The target is a desulfoferrodoxin ferrous iron-binding domain-containing protein.

Target sequence: MANEKDLLAGVNVPEDINNPTDTEKKHLPVIDAHDSASIGEPITVTVEVGKLLKHPNEPAHHIEWLDLYEDKLYLARADFTGGKVNPKVTFEICLKKGGTLRAFACCNLHGVWEGDRKINIV

Starting antibody Fv, each chain numbered sequentially: VH: QVQLVQSGAEVKKPGASVKVSCKASGYDFTTGSIHWVRQAPGQGLEWMGYIEPKDGATKYNEKFRGKATMTSDTSASTAYMELSSLRSDDTAVYYCARRSLLLRNFLYWGQGTTVTVSS VL: DIVMTQSPSTLSASVGDRVTITCKASQDISDWLAWYQQKPGKAPKLLISDATNLLSGVPSRFSGSGSGTEFTLTISSLQPDDFATYFCQQDYIDPRTFGQGTKLEIK

In silico complex, binder last:
Amino acid sequence: MANEKDLLAGVNVPEDINNPTDTEKKHLPVIDAHDSASIGEPITVTVEVGKLLKHPNEPAHHIEWLDLYEDKLYLARADFTGGKVNPKVTFEICLKKGGTLRAFACCNLHGVWEGDRKINIV
Amino acid sequence: QVQLVQSGAEVKKPGASVKVSCKASGYDFTTGSIHWVRQAPGQGLEWMGYIEPKDGATKYNEKFRGKATMTSDTSASTAYMELSSLRSDDTAVYYCARRSLLLRNFLYWGQGTTVTVSS
Amino acid sequence: DIVMTQSPSTLSASVGDRVTITCKASQDISDWLAWYQQKPGKAPKLLISDATNLLSGVPSRFSGSGSGTEFTLTISSLQPDDFATYFCQQDYIDPRTFGQGTKLEIK
Repeated sequence: MANEKDLLAGVNVPEDINNPTDTEKKHLPVIDAHDSASIGEPITVTVEVGKLLKHPNEPAHHIEWLDLYEDKLYLARADFTGGKVNPKVTFEICLKKGGTLRAFACCNLHGVWEGDRKINIV
Repeated sequence: QVQLVQSGAEVKKPGASVKVSCKASGYDFTTGSIHWVRQAPGQGLEWMGYIEPKDGATKYNEKFRGKATMTSDTSASTAYMELSSLRSDDTAVYYCARRSLLLRNFLYWGQGTTVTVSS
Repeated sequence: DIVMTQSPSTLSASVGDRVTITCKASQDISDWLAWYQQKPGKAPKLLISDATNLLSGVPSRFSGSGSGTEFTLTISSLQPDDFATYFCQQDYIDPRTFGQGTKLEIK
């Protein structure tokens, strides 16, 4: 029986965030930032795909880009040359309202994946 | 796989200080923060603050400012919390805790370190 | 600081009972609320994140609901392993704060 999830049907997220599958570990963007932030002050945010489990990085199979959002507010994008650039980027941003940072990353074969990070407001 | 192992129980006299350690394993210690939480006997949990091992940044709950000092040693994958000028009401169990890379809530906890302050 | 108020402080119940523990925040915290279980001499164990998300390995008889200022932890059919102290925690604004706890005891 073919019961495979269609990874191209929409944005992919973990089924169980405390127990991700290997596929999920390879694709989920991990957001590294301080656990607390002040609105309007610069903060450093690093986003990495393959932090939990390494993703392939070849011209035929790689992470094409990642986006960063503050909730629904678009902040920035990085594009990656497959096989040449590891899908890890550091941004300096200022939070407008605080709350959830959202990262979206696109695997050229396995679709778009969302990773989230909630940050406490000081 | 992720483990936080704390130093053993301490008995101290008023006015002394104590340094509790929290040794981390099973993950990249420079990712995320180590938080400290205290629990007085028979009481609830109080968040004390955190340290970011990557850059040494700290955030303290105002209640513990001046009482607690949080540090870390990245080469030893260990976080520390020092309590100064101990009083009897500092008697408590002190936990270190962290979230997973995907959750902000405290998924991983040390076993706790009992600090007893008595004359 | 955001004050988290749990009720009741102590709850006596029997195996098989449905129990409900309430947590009220002094201001809107959206769904930024966790529930922990703690047994004597042990560290707290995370049960529920983001008000409603049950962690893997936690029995399905546990559930969380609510948003904003009022939250509920429910155990649908109490088991012997469930007698413990339960804490809610807001993780929206520093300082992070916990409810005072609810001790669930055998009747």

Every structure and binding effect we look at is computed, not observed.

## Design 1

We begin with light D94N. Light Asp94 hydrogen-bonds to target Ser36 and Asn120, and its backbone pairs with that of target Ile121. With D94N, the prediction is that the antibody may well bind much as before. The asparagine keeps only the Ser36 bond, but light Arg96 gains a salt bridge to target Asp35, which perhaps compensates. The starting design remains our template, the best so far, on which the next change is made.

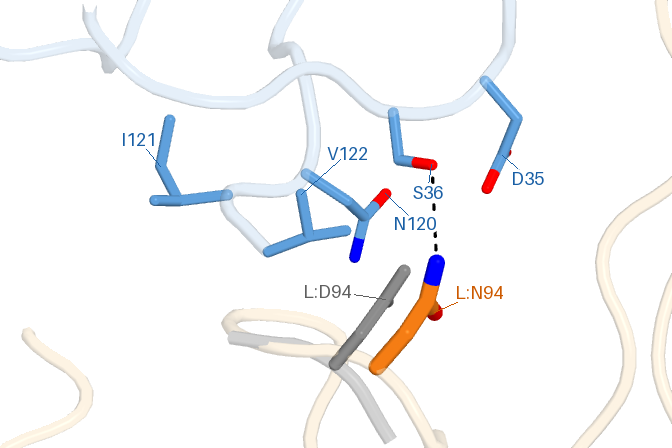
Light D94N, old side chain gray and new orange, with target Ser36, Asn120 and Ile121 in blue. These views use one predicted model apiece and draw its polar contacts as dashes; the text goes by what most predictions agree on, which may be fewer bonds.

## Design 2

Next is heavy R104S, in CDR-H3. Heavy Arg104 lies against target Lys118, one positive charge beside another. For R104S, predicted binding is higher. Serine still touches that lysine and now hydrogen-bonds to its backbone, so we have probably traded repulsion for a useful polar contact. This becomes the template.

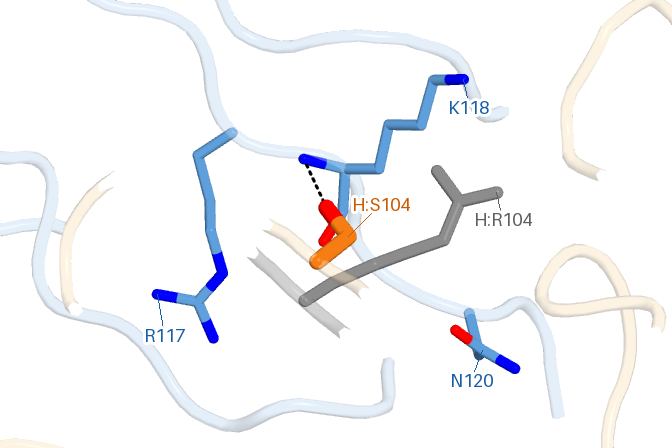
Heavy R104S beside target Arg117, Lys118 and Asn120.

## Design 3

Now take heavy G32Q with light D31E. Heavy Gly32 just grazes target Asp32, while light Asp31 forms a salt bridge with target Lys118. The computed outcome for binding is a large loss. Neither new residue holds a steady contact, and heavy Asp28 loses its bridge to target Lys51. The longer side chains may fit poorly, though we cannot separate their effects. We keep neither.

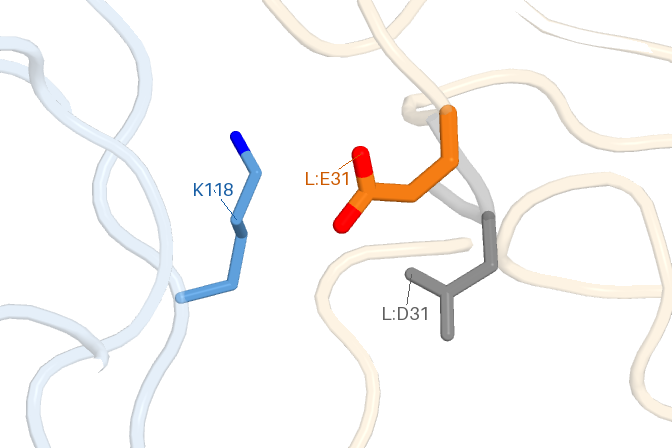
Light D31E with target Lys118.

## Design 4

Heavy L102I alters a leucine nestled among target Ile17, Leu28 and Leu52. Basically, L102I pushes predicted binding downward. Isoleucine reaches the first two but misses Leu52. It is similarly hydrophobic but branches closer to the backbone, so shape seems to matter on this patch. Leucine stays.

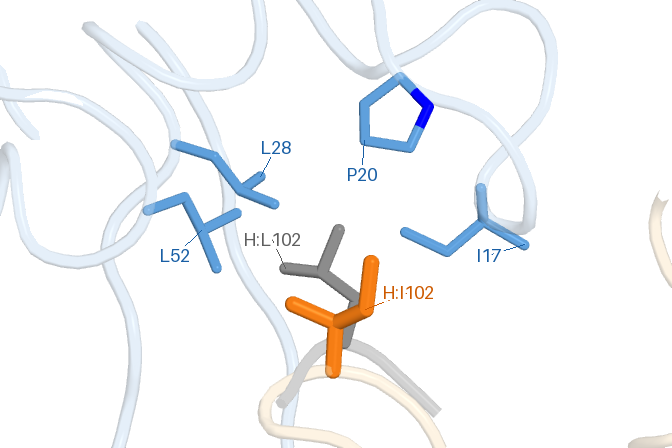
Heavy L102I among target Ile17, Pro20, Leu28 and Leu52.

## Design 5

Heavy D28E lengthens an acid that pairs with target Lys51. Set against the template, this variant is about indistinguishable in modelled binding. Glutamate makes the same salt bridge, presumably because a flexible lysine can accommodate either length. The template is unchanged.

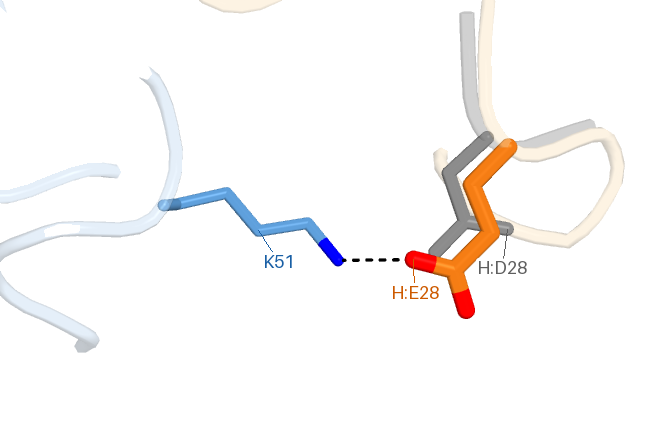
Heavy D28E with target Lys51.

## Design 6

In CDR-H2 we have heavy K59W, where the lysine rests on target Val122. Following K59W, the complex is predicted to be less stable. Tryptophan lies on target Ser36 instead, and heavy Leu102 loses touch with target Leu28. The bulky ring may be nudging the antibody out of position. We stay with lysine.

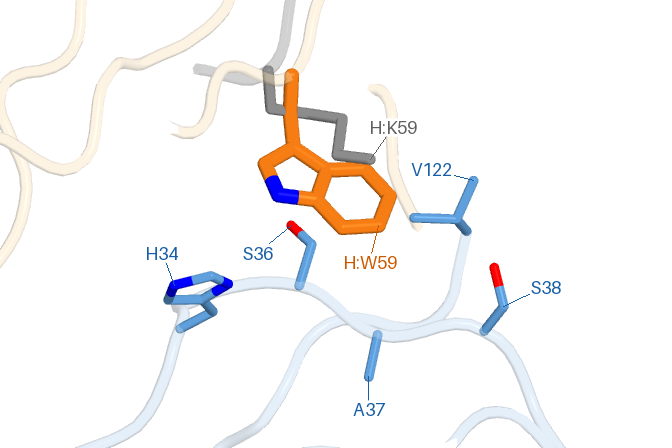
Heavy K59W near target His34, Ser36 and Val122.

## Design 7

Here light W32F comes with light D91N. Light Trp32 covers target Gly99, Lys118 and Ile119, and light Asp91 hydrogen-bonds to target Asn120. With this pair, the calculation says, the antibody may well bind more avidly.

Phenylalanine retains target Gly99 and Lys118, while the new asparagine only brushes Lys118 and Asn120. Notice that contacts are lost, so they don't explain the gain, and we cannot credit either change alone. Both enter the template.

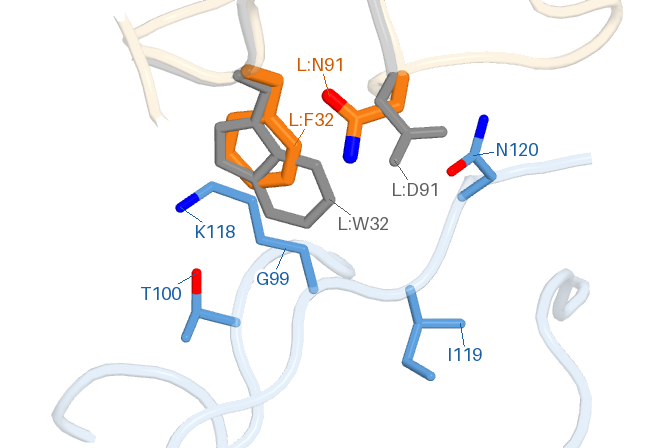
Light W32F and D91N with target Gly99, Lys118, Ile119 and Asn120.

## Design 8

Consider heavy A57S with heavy R99W. Heavy Ala57 scarcely reaches target His34. Heavy Arg99 forms a salt bridge with target Asp35 and lies against target Arg117, despite their like charges. For this pair, computed binding is far lower.

Serine gains a hydrogen bond to target His34, but tryptophan merely leans on Asp35, and heavy Leu101 and Leu102 both come off target Leu52. Losing the charge pair and displacing CDR-H3 is a plausible cause, although neither change is tested alone. Both are dropped.

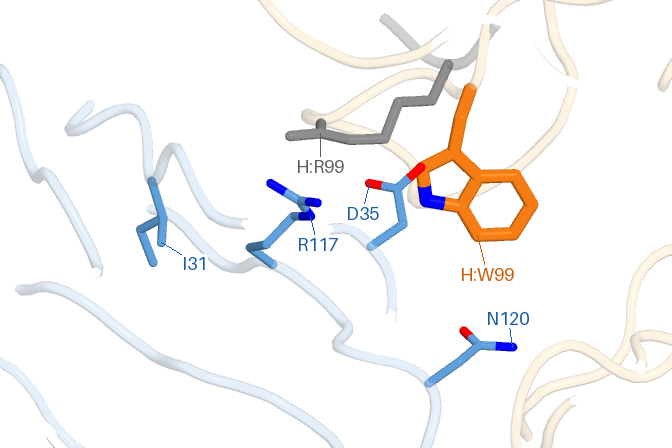
Heavy R99W with target Asp35, Arg117 and Asn120.

## Design 9

Light Y92R replaces a tyrosine that lies against target Ile121 and bonds to it backbone to backbone. The predicted outcome for engagement of the target is essentially no change. Arginine gives up the packing but keeps the hydrogen bond, suggesting that the main chain matters more here than the ring. The template keeps tyrosine.

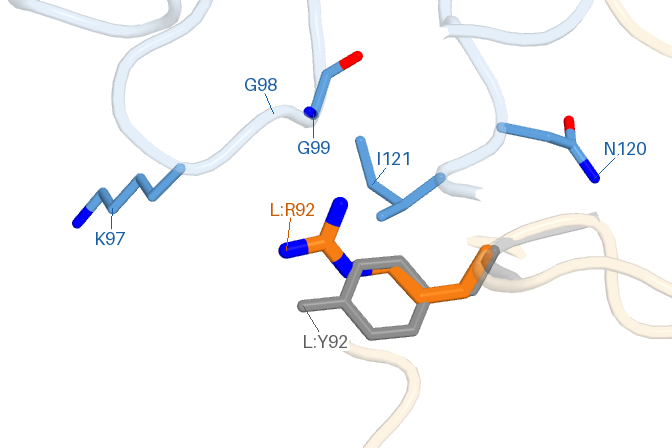
Light Y92R near target Gly99, Asn120 and Ile121.

## Design 10

Over in CDR-H1, heavy T31D replaces a threonine that hardly meets target Lys51. Basically, T31D moves modelled binding upward. Aspartate takes over the salt bridge to that lysine from heavy Asp28, and heavy Leu101 now touches the lysine too. Position 31 may simply be the better place from which to hold it. We carry this change forward.

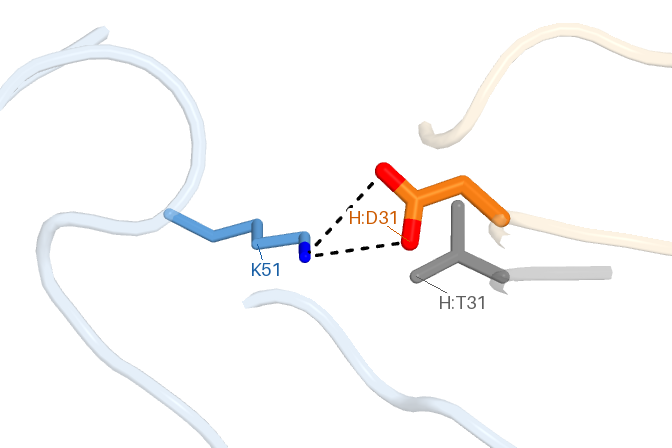
Heavy T31D with target Lys51.

## Design 11

Now heavy Y50K. The tyrosine lies across target Asp35 and Ser36 and hydrogen-bonds to the serine's backbone. Compared with the template, the variant is far inferior in predicted binding.

You might expect lysine to pair with target Asp35, but it only hydrogen-bonds to Ser36. Heavy His35 loses its packing on this loop, and light Arg96 trades hydrogen bonds there for a salt bridge. The ring probably supports the whole arrangement, and it stays.

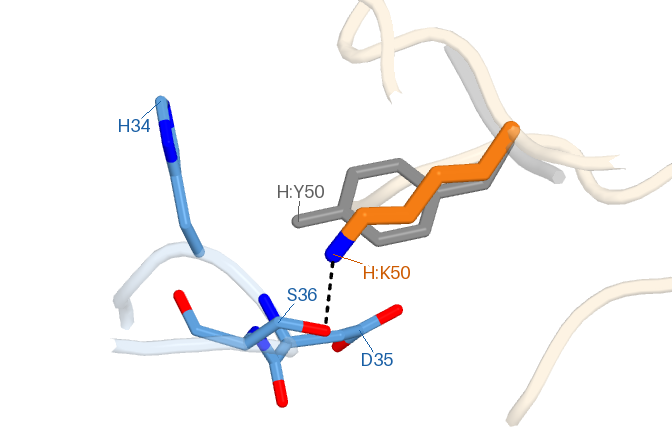
Heavy Y50K beside target His34, Asp35 and Ser36.

## Design 12

This design combines heavy L101W and light R96H. Heavy Leu101 touches target Val30, Lys51 and Leu52. Light Arg96 hydrogen-bonds to target Ser36, Asn120 and the Asp35 backbone. Following these changes, the modelled complex is less stable.

Tryptophan keeps target Val30 but shifts to Asp32 and Arg117, while histidine bonds only to target Asn120. Either the displaced packing or histidine's shorter reach could be responsible. Neither is kept.

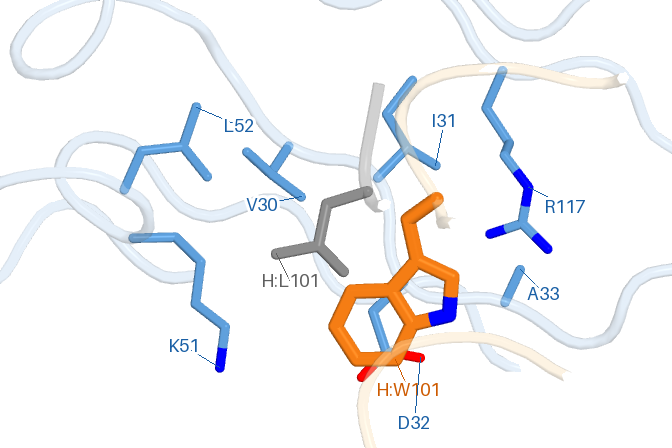
Heavy L101W among target Val30, Asp32, Lys51, Leu52 and Arg117.

## Design 13

Light Y92F removes the hydroxyl from the tyrosine sitting against target Ile121. With Y92F, the antibody is expected to bind about as before. Both the packing and the backbone bond survive, so the hydroxyl appears dispensable, consistent with the arginine variant. We leave the template alone.

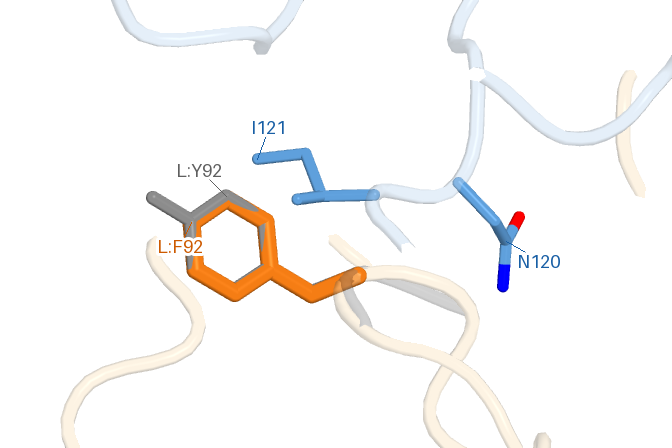
Light Y92F with target Asn120 and Ile121.

## Design 14

Heavy S104Y comes with light D94E. Heavy Ser104 bonds to the backbone of target Lys118, and light Asp94 to target Ser36, Asn120 and the Ile121 backbone. For this combination, predicted binding is lower.

Tyrosine spreads over target Lys118, Ile119 and Asn120, moving its hydrogen bond to the Asn120 backbone. Glutamate loses the bond to target Asn120, resting against it and Val122 instead. Perhaps the larger residues crowd this stretch, but we cannot say which matters. Both are set aside.

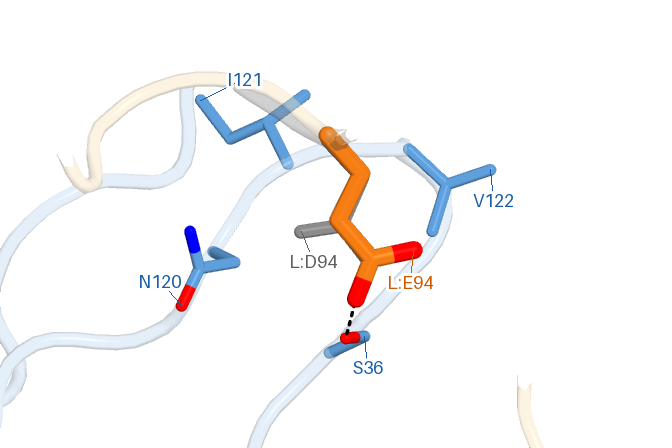
Light D94E with target Ser36, Asn120, Ile121 and Val122.

## Design 15

In CDR-L2, light L55Q replaces a leucine that leans on target Asn18. The computed outcome for binding is no appreciable change. Glutamine makes only glancing contact, and light Ser56 loses its bonds to target Asp16 and Asn18. The backbone of light Leu54 picks up that asparagine, so this region seems able to rearrange cheaply. Leucine remains.

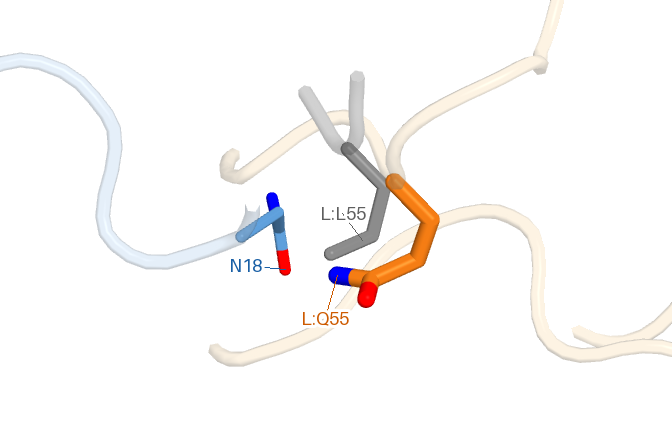
Light L55Q with target Asn18.

## Design 16

Take heavy S104M with light N91D, which restores the starting aspartate. Heavy Ser104 holds the backbone of target Lys118, and the backbone of light Asn91 bonds to target Asn120. Basically, the pair pushes predicted binding downward.

Aspartate gains a salt bridge and a backbone bond to target Lys118, while methionine touches that lysine without serine's hydrogen bond. Losing the small polar residue may outweigh the new contacts, though the aspartate could also carry a cost. We adopt neither.

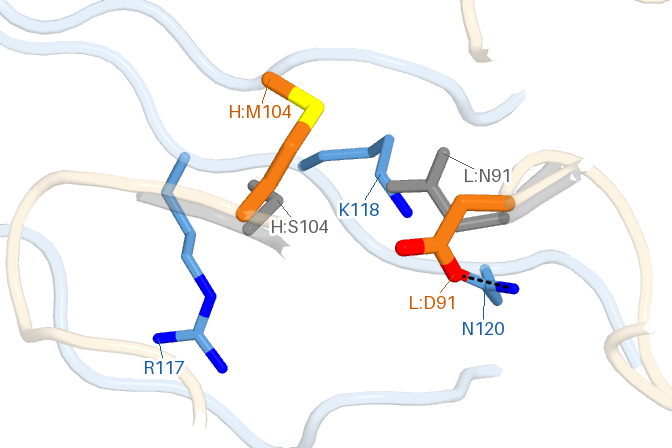
Light N91D and heavy S104M with target Arg117, Lys118 and Asn120.

## What the predictions favor

The best overall is design 10, carrying heavy T31D and R104S with light W32F and D91N. It is predicted to bind far better than the start, with a confidently modelled interface.

Its sequence: VH: QVQLVQSGAEVKKPGASVKVSCKASGYDFTDGSIHWVRQAPGQGLEWMGYIEPKDGATKYNEKFRGKATMTSDTSASTAYMELSSLRSDDTAVYYCARRSLLLSNFLYWGQGTTVTVSS VL: DIVMTQSPSTLSASVGDRVTITCKASQDISDFLAWYQQKPGKAPKLLISDATNLLSGVPSRFSGSGSGTEFTLTISSLQPDDFATYFCQQNYIDPRTFGQGTKLEIK

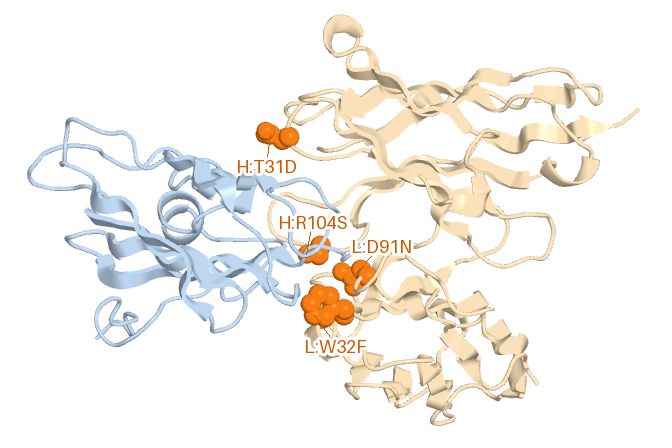
The whole final complex, target pale blue and antibody pale orange, with side chains that differ from the start as orange spheres.

So what does this target want? First, the predictions favor acids facing its lysines: heavy Asp31 for target Lys51, and light Asp31 and Asp50 for target Lys118. Beside that second lysine, they prefer a small, polar serine at heavy 104, along with light Phe32 and Asn91 taken as a pair.

Second, they favor leucines at heavy 101 and 102 for the hydrophobic surface around target Ile17, Val30 and Leu52. Third, they favor an aromatic heavy Tyr50 against target Asp35 and Ser36, supported by hydrogen bonds from heavy Ser33, heavy His35 and light Arg96.

Heavy 28 and light 55, 92 and 94 tolerate the single changes tried. What the predictions discourage is arginine at heavy 104, lysine at heavy 50, isoleucine at heavy 102 and tryptophan at heavy 59. Extra bulk at heavy 32, 99, 101 and 104 also looks risky, as do longer acids at light 31 and 94 and histidine at light 96, though that evidence comes only from paired changes.